# Side-chain requirements of a minibinder against phage tail assembly chaperone G

A lone tryptophan, set among prolines in a C-terminal loop, marks the binding site on phage tail assembly chaperone G from Vagococcus salmoninarum. Beside this loop lies a helical surface of mixed hydrophobic and polar character.

Target sequence: MSKIKEFKLELFDEKTEGVETITVHKFVSTGDLYETIEVAERFENPELTFKEQIDTAMGVITSVFGGQKTSDGKKVDAKLIKERLSSEDFMTVAQEIIMIKTGQDPNWTPPVAN

Starting minibinder, 84 residues: GEVRALARANRRSFRKLRRLRRAARRAGPPRRPHYKSQFRRRHYKFYTRLEALDGSDPSPSARAAIRRAMREARRLWRAVMSEQ

Co-folded model of the target and the binder:
């Protein structure tokens, strides 16, 4: 249980004007961890253009959700993510995946008290 | 010593976090979520490290420095997350 991680992706469906949540349960191997650390360090590169940041984030999202099926039978890939994932959620989903794969809690917020 | 090394590490972490805040401000509303999400991840890493150090029974002066950094980090979080 604790070794299998849960990932969620919310996709907008213009026809129903609703959100479909795709859930993936995935074993995070040591190889996955090494790859994820490299990606996290890539985001720290000050020479990375915004497009390169977006492309890196797309790779992160597809590494987990690529090949999954929507309820309307579409395969999740870069094209479908571009069509159905909110632009406001895009980088957040990518960063949350990185956090989950490195054993961090994406829902964490710091304590309120000063 | 221990306190000076801690202060240097904290300054580096705050510089990275403040750089992301500036990037979020400069980017404007369409791109701001991208930098805020990166800020959240970096802040988590920094803050949980401070919590671990606080729990390692540091010297009184080191604990004071850790607690000051934690307060500053919480203030920075609130500032960043309230910005549209």
């Amino acid at each position: 249980m604790s070794k299998i991680k849960e990932f969620k992706l919310e996709l907008f469906d213009e026809k129903t004007e609703g959100v479909e949540t795709i859930t993936v349960h995935k074993f995070v191997s040591t190889g996955d961890l090494y790859e994820t650390i490299e990606v996290a360090e890539r985001f720290e590169n000050p020479e990375l253009t915004f497009k390169e940041q977006i492309d890196t984030a797309m790779g992160v999202i597809t590494s987990v959700f690529g090949g999954q099926k929507t309820s309307d039978g579409k395969k999740v890939d870069a094209k479908l993510i571009k069509e159905r994932l909110s632009s406001e959620d895009f980088m957040t989903v990518a960063q949350e995946i990185i956090m989950i794969k490195t054993g961090q809690d994406p829902n964490w917020t710091p304590p309120v008290a000063n | 010593g221990e306190v000076r090394a801690l202060a240097r590490a904290n300054r580096r972490s705050f510089r990275k976090l403040r750089r992301l805040r500036r990037a979020a401000r400069r980017a404007g509303p369409p791109r701001r979520p991208h930098y805020k999400s990166q800020f959240r991840r970096r802040h988590y890493k920094f803050y949980t490290r401070l919590e671990a150090l606080d729990g390692s029974d540091p010297s009184p002066s080191a604990r004071a420095a850790i607690r000051r950094a934690m307060r500053e980090a919480r203030r920075l979080w609130r500032a960043v997350m309230s910005e549209q």

All structures and binding outcomes here are predictions from modeled complexes, not measurements.

The binder's second helix runs from target Phe50, past Glu44 and Met99, to the tryptophan, Trp108, while its third helix meets the end of the loop. Each variant introduces mutations into the incumbent, the best binder so far, and these are carried forward only if the variant replaces it.

## 1. Arg42Lys

With Arg42Lys in place, predicted binding stays about level. Lysine, like arginine, lies against target Glu44 and forms a salt bridge, suggesting that either cation serves. Binder Ser37 gains a hydrogen bond to target Thr92, while binder Gln38 loses target Gln53 and Gln95. The starting design remains the incumbent.

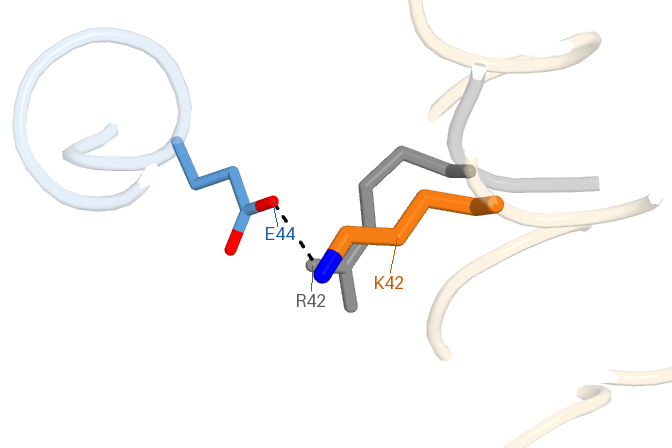
Arg42Lys beside target Glu44, with the old side chain gray, the new one orange and the target blue. Dashes in these pictures mark polar contacts in a single prediction; some don't hold up in repeat predictions, and the text doesn't count them.

## 2. Tyr47Trp

Tyr47Trp is expected to leave the binder holding the target less tightly. The tyrosine rests against target Trp108 and Pro111, whereas the variant has no reliable modeled placement. The larger indole may be hard to accommodate in this version of the interface.

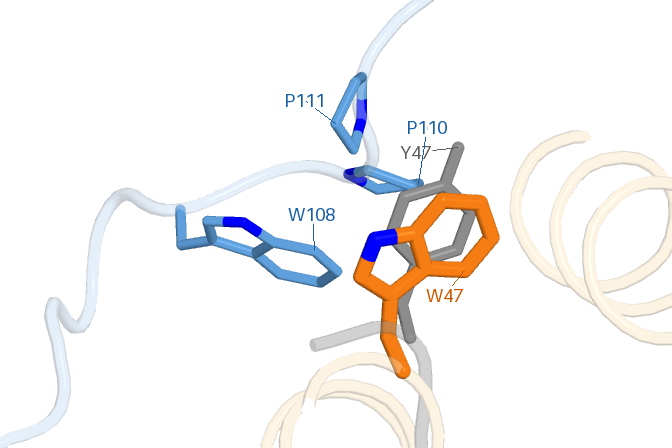
Tyr47Trp with target Trp108, Pro110 and Pro111.

## 3. Arg40Met/Tyr44Phe

Arg40Met/Tyr44Phe, placed in the incumbent, shifts predicted binding very unfavorably. Binder Arg40 only grazes the target loop, but Tyr44 sits against target Met99, Gln104 and Trp108. The variant's pose is uncertain, and the loss of a charge cannot be separated from that of a hydroxyl.

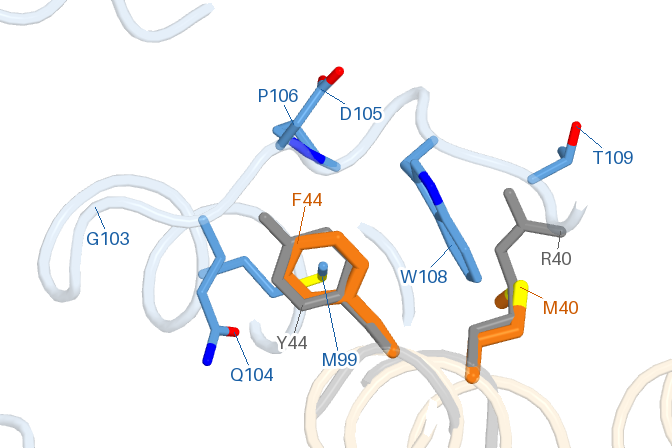
Arg40Met/Tyr44Phe laid onto the earlier design's pose, near target Met99, Gln104, Pro106 and Trp108.

## 4. Arg74Glu

For Arg74Glu, the prediction is much looser binding. From the binder's third helix, Arg74 contacts target Pro111, Ala113 and Asn114 and hydrogen-bonds to the Ala113 backbone. Glutamate cannot donate such a bond and reverses the charge, which may explain why no dependable complex emerges.

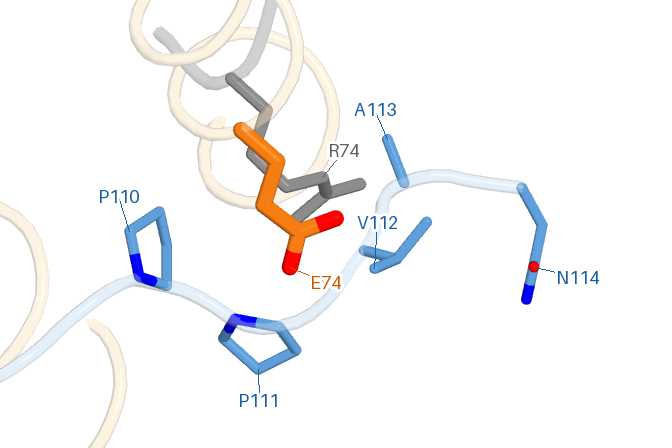
Arg74Glu with target Pro110 through Asn114.

## 5. Ser37Ala/Gln38Lys/Tyr44Trp

In the model, Ser37Ala/Gln38Lys/Tyr44Trp renders the binder less adherent. Originally, binder Ser37 touches target Thr92 and Gln95, binder Gln38 hydrogen-bonds to target Gln53, and binder Tyr44 meets the loop. Altered polar groups or the bulkier ring could be responsible, but the new contacts are too uncertain to say.

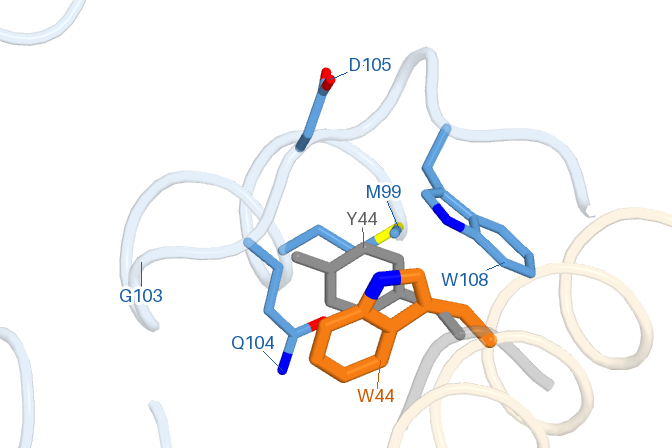
Tyr44Trp with target Met99, Gln104 and Trp108.

## 6. Tyr44Leu/Trp77Leu/Arg78Tyr

With Tyr44Leu/Trp77Leu/Arg78Tyr in place, computed binding falls steeply. All three original side chains hold the target loop: Tyr44 at Gln104 and Trp108, Trp77 at Thr109 and Pro110, and Arg78 through a hydrogen bond to Asn114. The variant cannot be positioned reliably, perhaps because several supports weaken together.

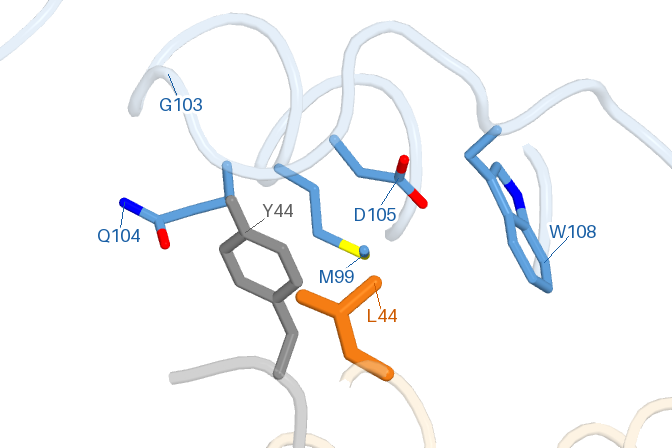
Tyr44Leu with target Met99, Gln104 and Trp108.

## 7. Pro30Val/Ser37Gly/Arg40Lys

Pro30Val/Ser37Gly/Arg40Lys is expected to leave the binder holding the target far more tightly, and this variant becomes the incumbent. Where proline makes no stable contact, Val30 reaches target Phe50 and Ser87. Gly37 gives up the serine's packing and only brushes target Gln95 and Met99. Unlike the loosely engaged arginine, Lys40 lies against target Met99, hydrogen-bonds to the target's Pro106 backbone, and uses its own backbone to bond with target Gln104.

Neighboring binder residues also adjust. His34 leaves target Phe50 and bonds through its backbone to target Gln95, Gln38 trades target Gln53 and Gln95 for the Phe43 backbone, and Arg41 gains a salt bridge to target Glu44. The helix seems to reseat, although no single mutation can be credited.

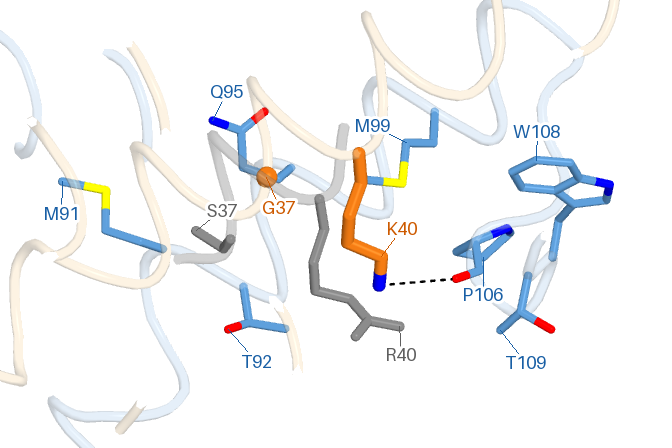
Ser37Gly/Arg40Lys with target Thr92, Gln95, Met99, Pro106 and Trp108.

## 8. Arg41Ile

Arg41Ile, placed in the new incumbent, shifts predicted binding unfavorably. Isoleucine preserves packing with target Ile98 and Met99 but forfeits the salt bridge to Glu44 and the hydrogen bond to Gln95. Binder Lys40 and Arg74 also lose loop contacts, and gains at binder His34, Tyr35 and Gln38 apparently fail to compensate.

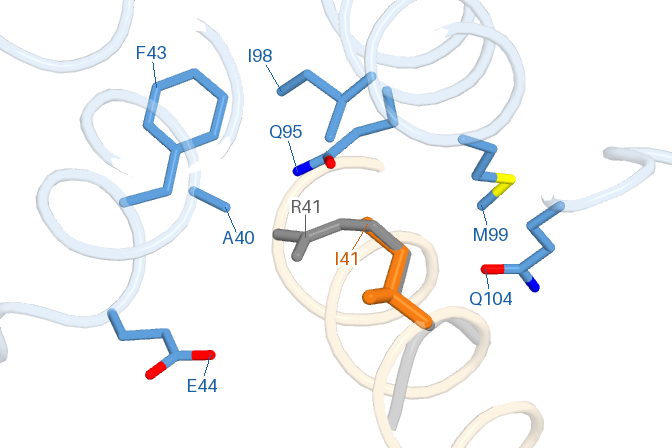
Arg41Ile with target Glu44, Gln95, Ile98 and Met99.

## 9. Arg31Gln/Glu51Asp/Arg74Glu

For Arg31Gln/Glu51Asp/Arg74Glu, modeled binding is looser. Binder Gln31 keeps target Phe50 and adds a hydrogen bond to Gln53, while the shorter Asp51 loses a marginal contact with target Pro111. Binder Glu74 merely skims the loop, where arginine rests on target Pro110. That reversal is a plausible cause, given its effect alone in variant 4.

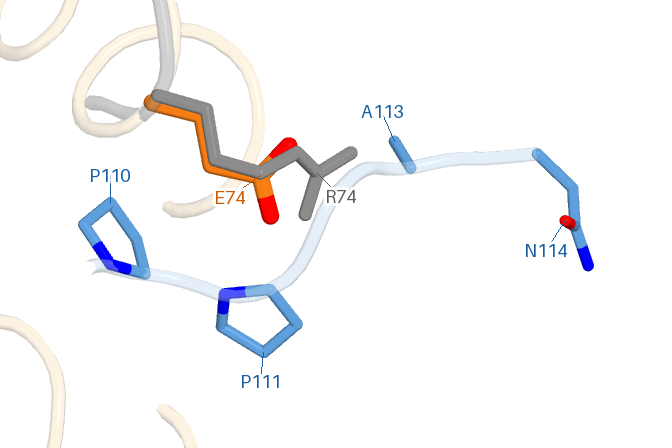
Arg74Glu with target Pro110, Pro111, Ala113 and Asn114.

## 10. Lys40Glu/Tyr44Phe/Arg74Gln

Lys40Glu/Tyr44Phe/Arg74Gln is predicted to render the binder much less adherent. It removes two positive charges and a hydroxyl from residues that contact target Gln104, Pro106, Trp108 and Pro110, and no trustworthy pose results. The added carboxylate may also suit this acidic target poorly.

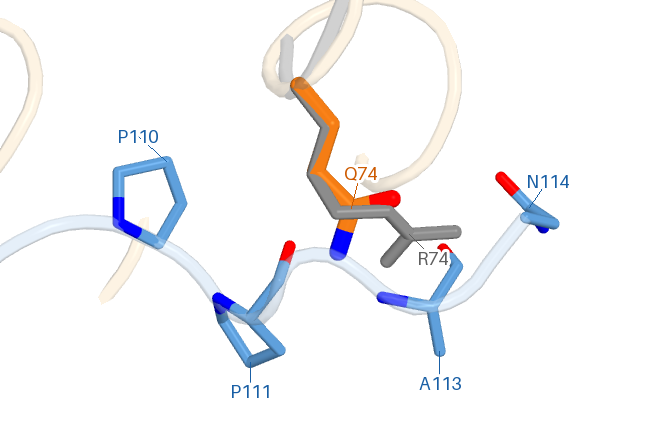
Arg74Gln laid onto the earlier design's pose, near target Pro110, Pro111, Ala113 and Asn114.

## 11. Arg41Tyr/Tyr44Leu

With Arg41Tyr/Tyr44Leu in place, predicted binding falls sharply. Binder Leu44 still touches target Gln104 and Trp108, but Tyr41 retains only target Met99, losing Glu44, Gln95 and Ile98. The backbone hydrogen bonds of binder His34 and Lys40 disappear too, as does the lysine's packing, suggesting that the disturbance spreads along the helix.

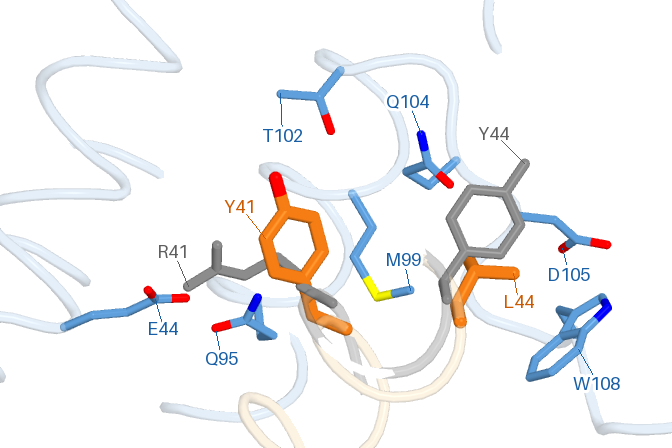
Arg41Tyr/Tyr44Leu with target Glu44, Gln95, Met99, Gln104 and Trp108.

## 12. Lys40Tyr/Tyr47Met

Lys40Tyr/Tyr47Met is expected to leave the binder attached far less tightly. It removes the lysine that bonds to target Pro106 and the ring that covers target Trp108, Pro110 and Pro111. Prolines often pack well against aromatic faces, so either loss could matter, but the variant's placement is unresolved.

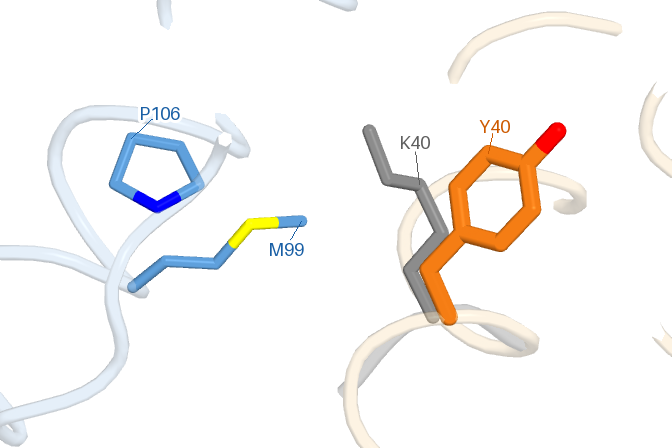
Lys40Tyr laid onto the earlier design's pose, near target Met99 and Pro106.

## 13. Arg41Leu

Arg41Leu, placed in the incumbent, shifts computed binding very unfavorably. Like isoleucine, leucine cannot reproduce arginine's polar bonds to target Glu44 and Gln95, implying that hydrophobicity alone is insufficient here. With no reliable pose, the contacts do not explain why leucine fares worse than isoleucine.

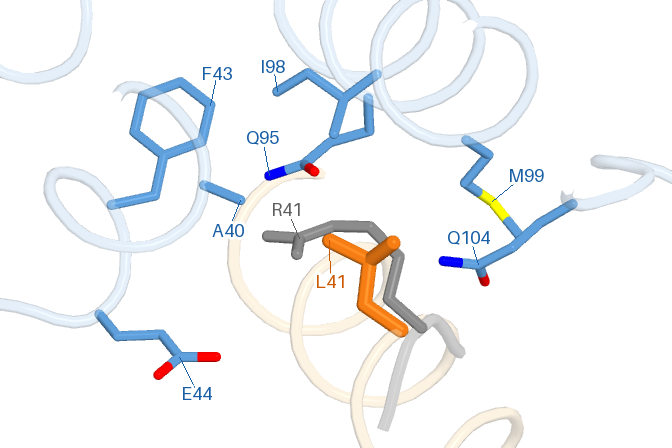
Arg41Leu with target Glu44, Gln95, Ile98 and Met99.

## 14. Lys40Ala/Arg41Phe/Arg74Gln

For Lys40Ala/Arg41Phe/Arg74Gln, predicted binding is far looser. The binder gives up three cationic side chains that engage the target from Glu44 and Met99 to Pro110, and the modeled complex becomes uncertain. The result fits the other replacements of binder Arg41 without isolating that position.

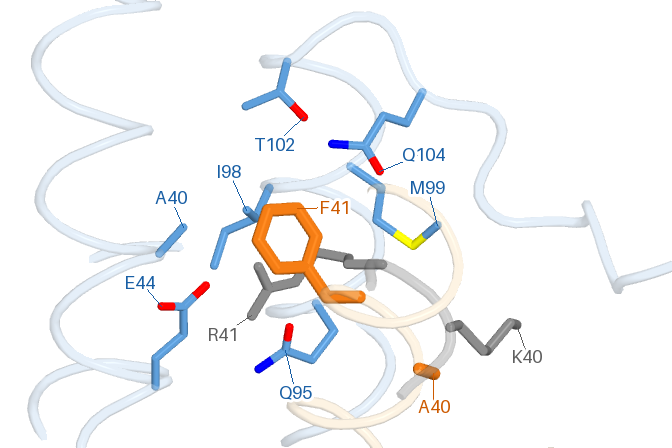
Lys40Ala/Arg41Phe with target Glu44, Gln95, Met99 and Gln104.

## 15. Tyr47Trp

In the model, Tyr47Trp renders the binder more adherent, and the mutation joins the incumbent. The indole covers the same target residues as the tyrosine, Trp108, Pro110 and Pro111, while binder Arg74 gains a hydrogen bond to the target's Pro111 backbone.

The same mutation is unfavorable in variant 2, whose background differs only at positions 30, 37 and 40. The mutations there may seat the helix so that the broader ring becomes useful.

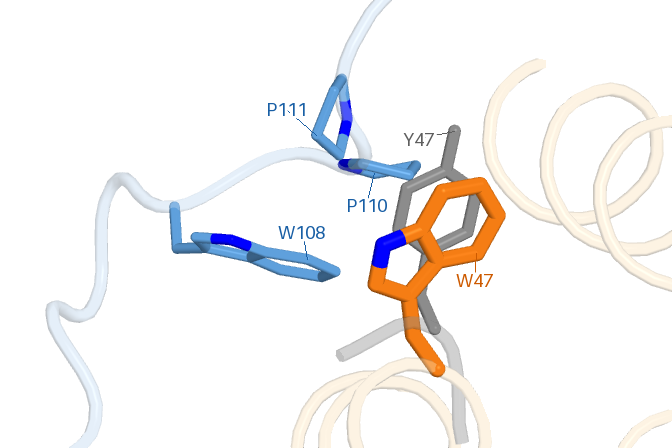
Tyr47Trp with target Trp108, Pro110 and Pro111.

## 16. Pro33Ala/His43Ala

With Pro33Ala/His43Ala in place, predicted binding rises, and both mutations are kept. Binder Pro33 lies against target Met91 and Thr92, which alanine scarcely reaches, and binder Ala43 loses the histidine's contact with target Pro110. However, binder His34 gains a further hydrogen bond to target Gln95. Alanine's high helix propensity may help, since the direct contacts at these two positions do not explain the gain.

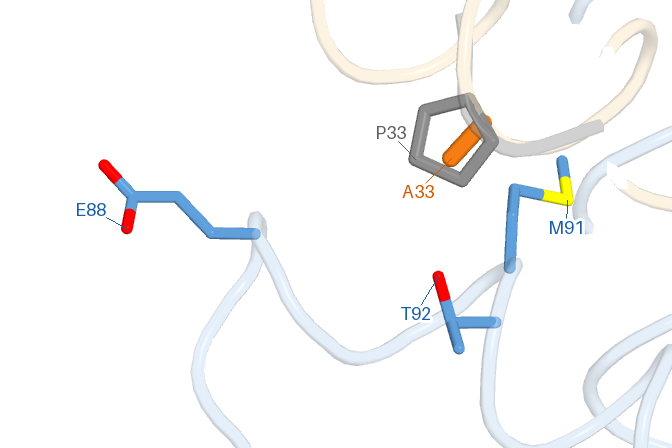
Pro33Ala with target Glu88, Met91 and Thr92.

## The resulting design and the target's preferences

Variant 16 is the best overall. It carries Pro30Val/Pro33Ala/Ser37Gly/Arg40Lys/His43Ala/Tyr47Trp and is predicted to bind far better than the starting design, with a confidently modeled interface.

Final sequence: GEVRALARANRRSFRKLRRLRRAARRAGPVRRAHYKGQFKRRAYKFWTRLEALDGSDPSPSARAAIRRAMREARRLWRAVMSEQ

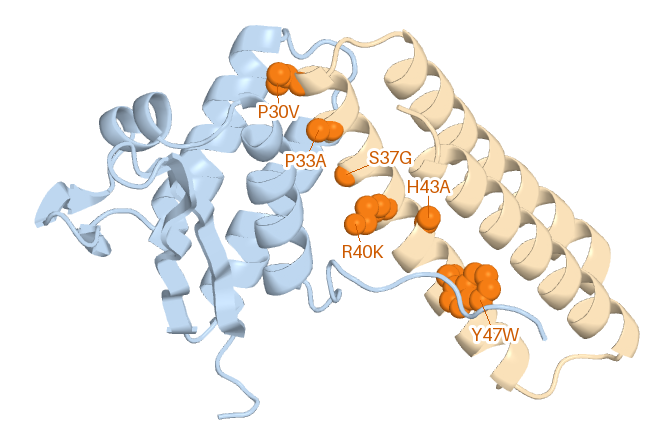
The final complex, with the target pale blue, the binder pale orange and side chains that differ from the start as orange spheres.

Against the target's helical surface, the predictions favor binder side chains that combine packing with polar bonds. Arg41 is the clearest case: it lies along target Ile98 and Met99 and bonds to Gln95, although its salt bridge is not evident in the final complex. Target Glu44 pairs with binder position 42, where arginine or lysine serves in the starting background. Binder Val30 and Arg31 cover target Phe50, while binder His34 and Gln38 bond to target Gln53, Gln95 and the Phe43 backbone.

At the loop, the predictions favor aromatic binder residues, Tyr44, Trp47 and Trp77, around target Trp108 and the adjacent prolines, with binder Lys40 and Arg74 bonding to the target backbone. The advantage of Trp47 appears only after Pro30Val/Ser37Gly/Arg40Lys. Small residues suit binder positions 33, 37 and 43, at least in the combinations retained.

The predictions argue against hydrophobic replacements for binder Arg41 and against glutamate at position 74. Every variant that replaces binder Lys40 or Tyr44 also fares worse, though always alongside other mutations, so retaining both is the safer choice.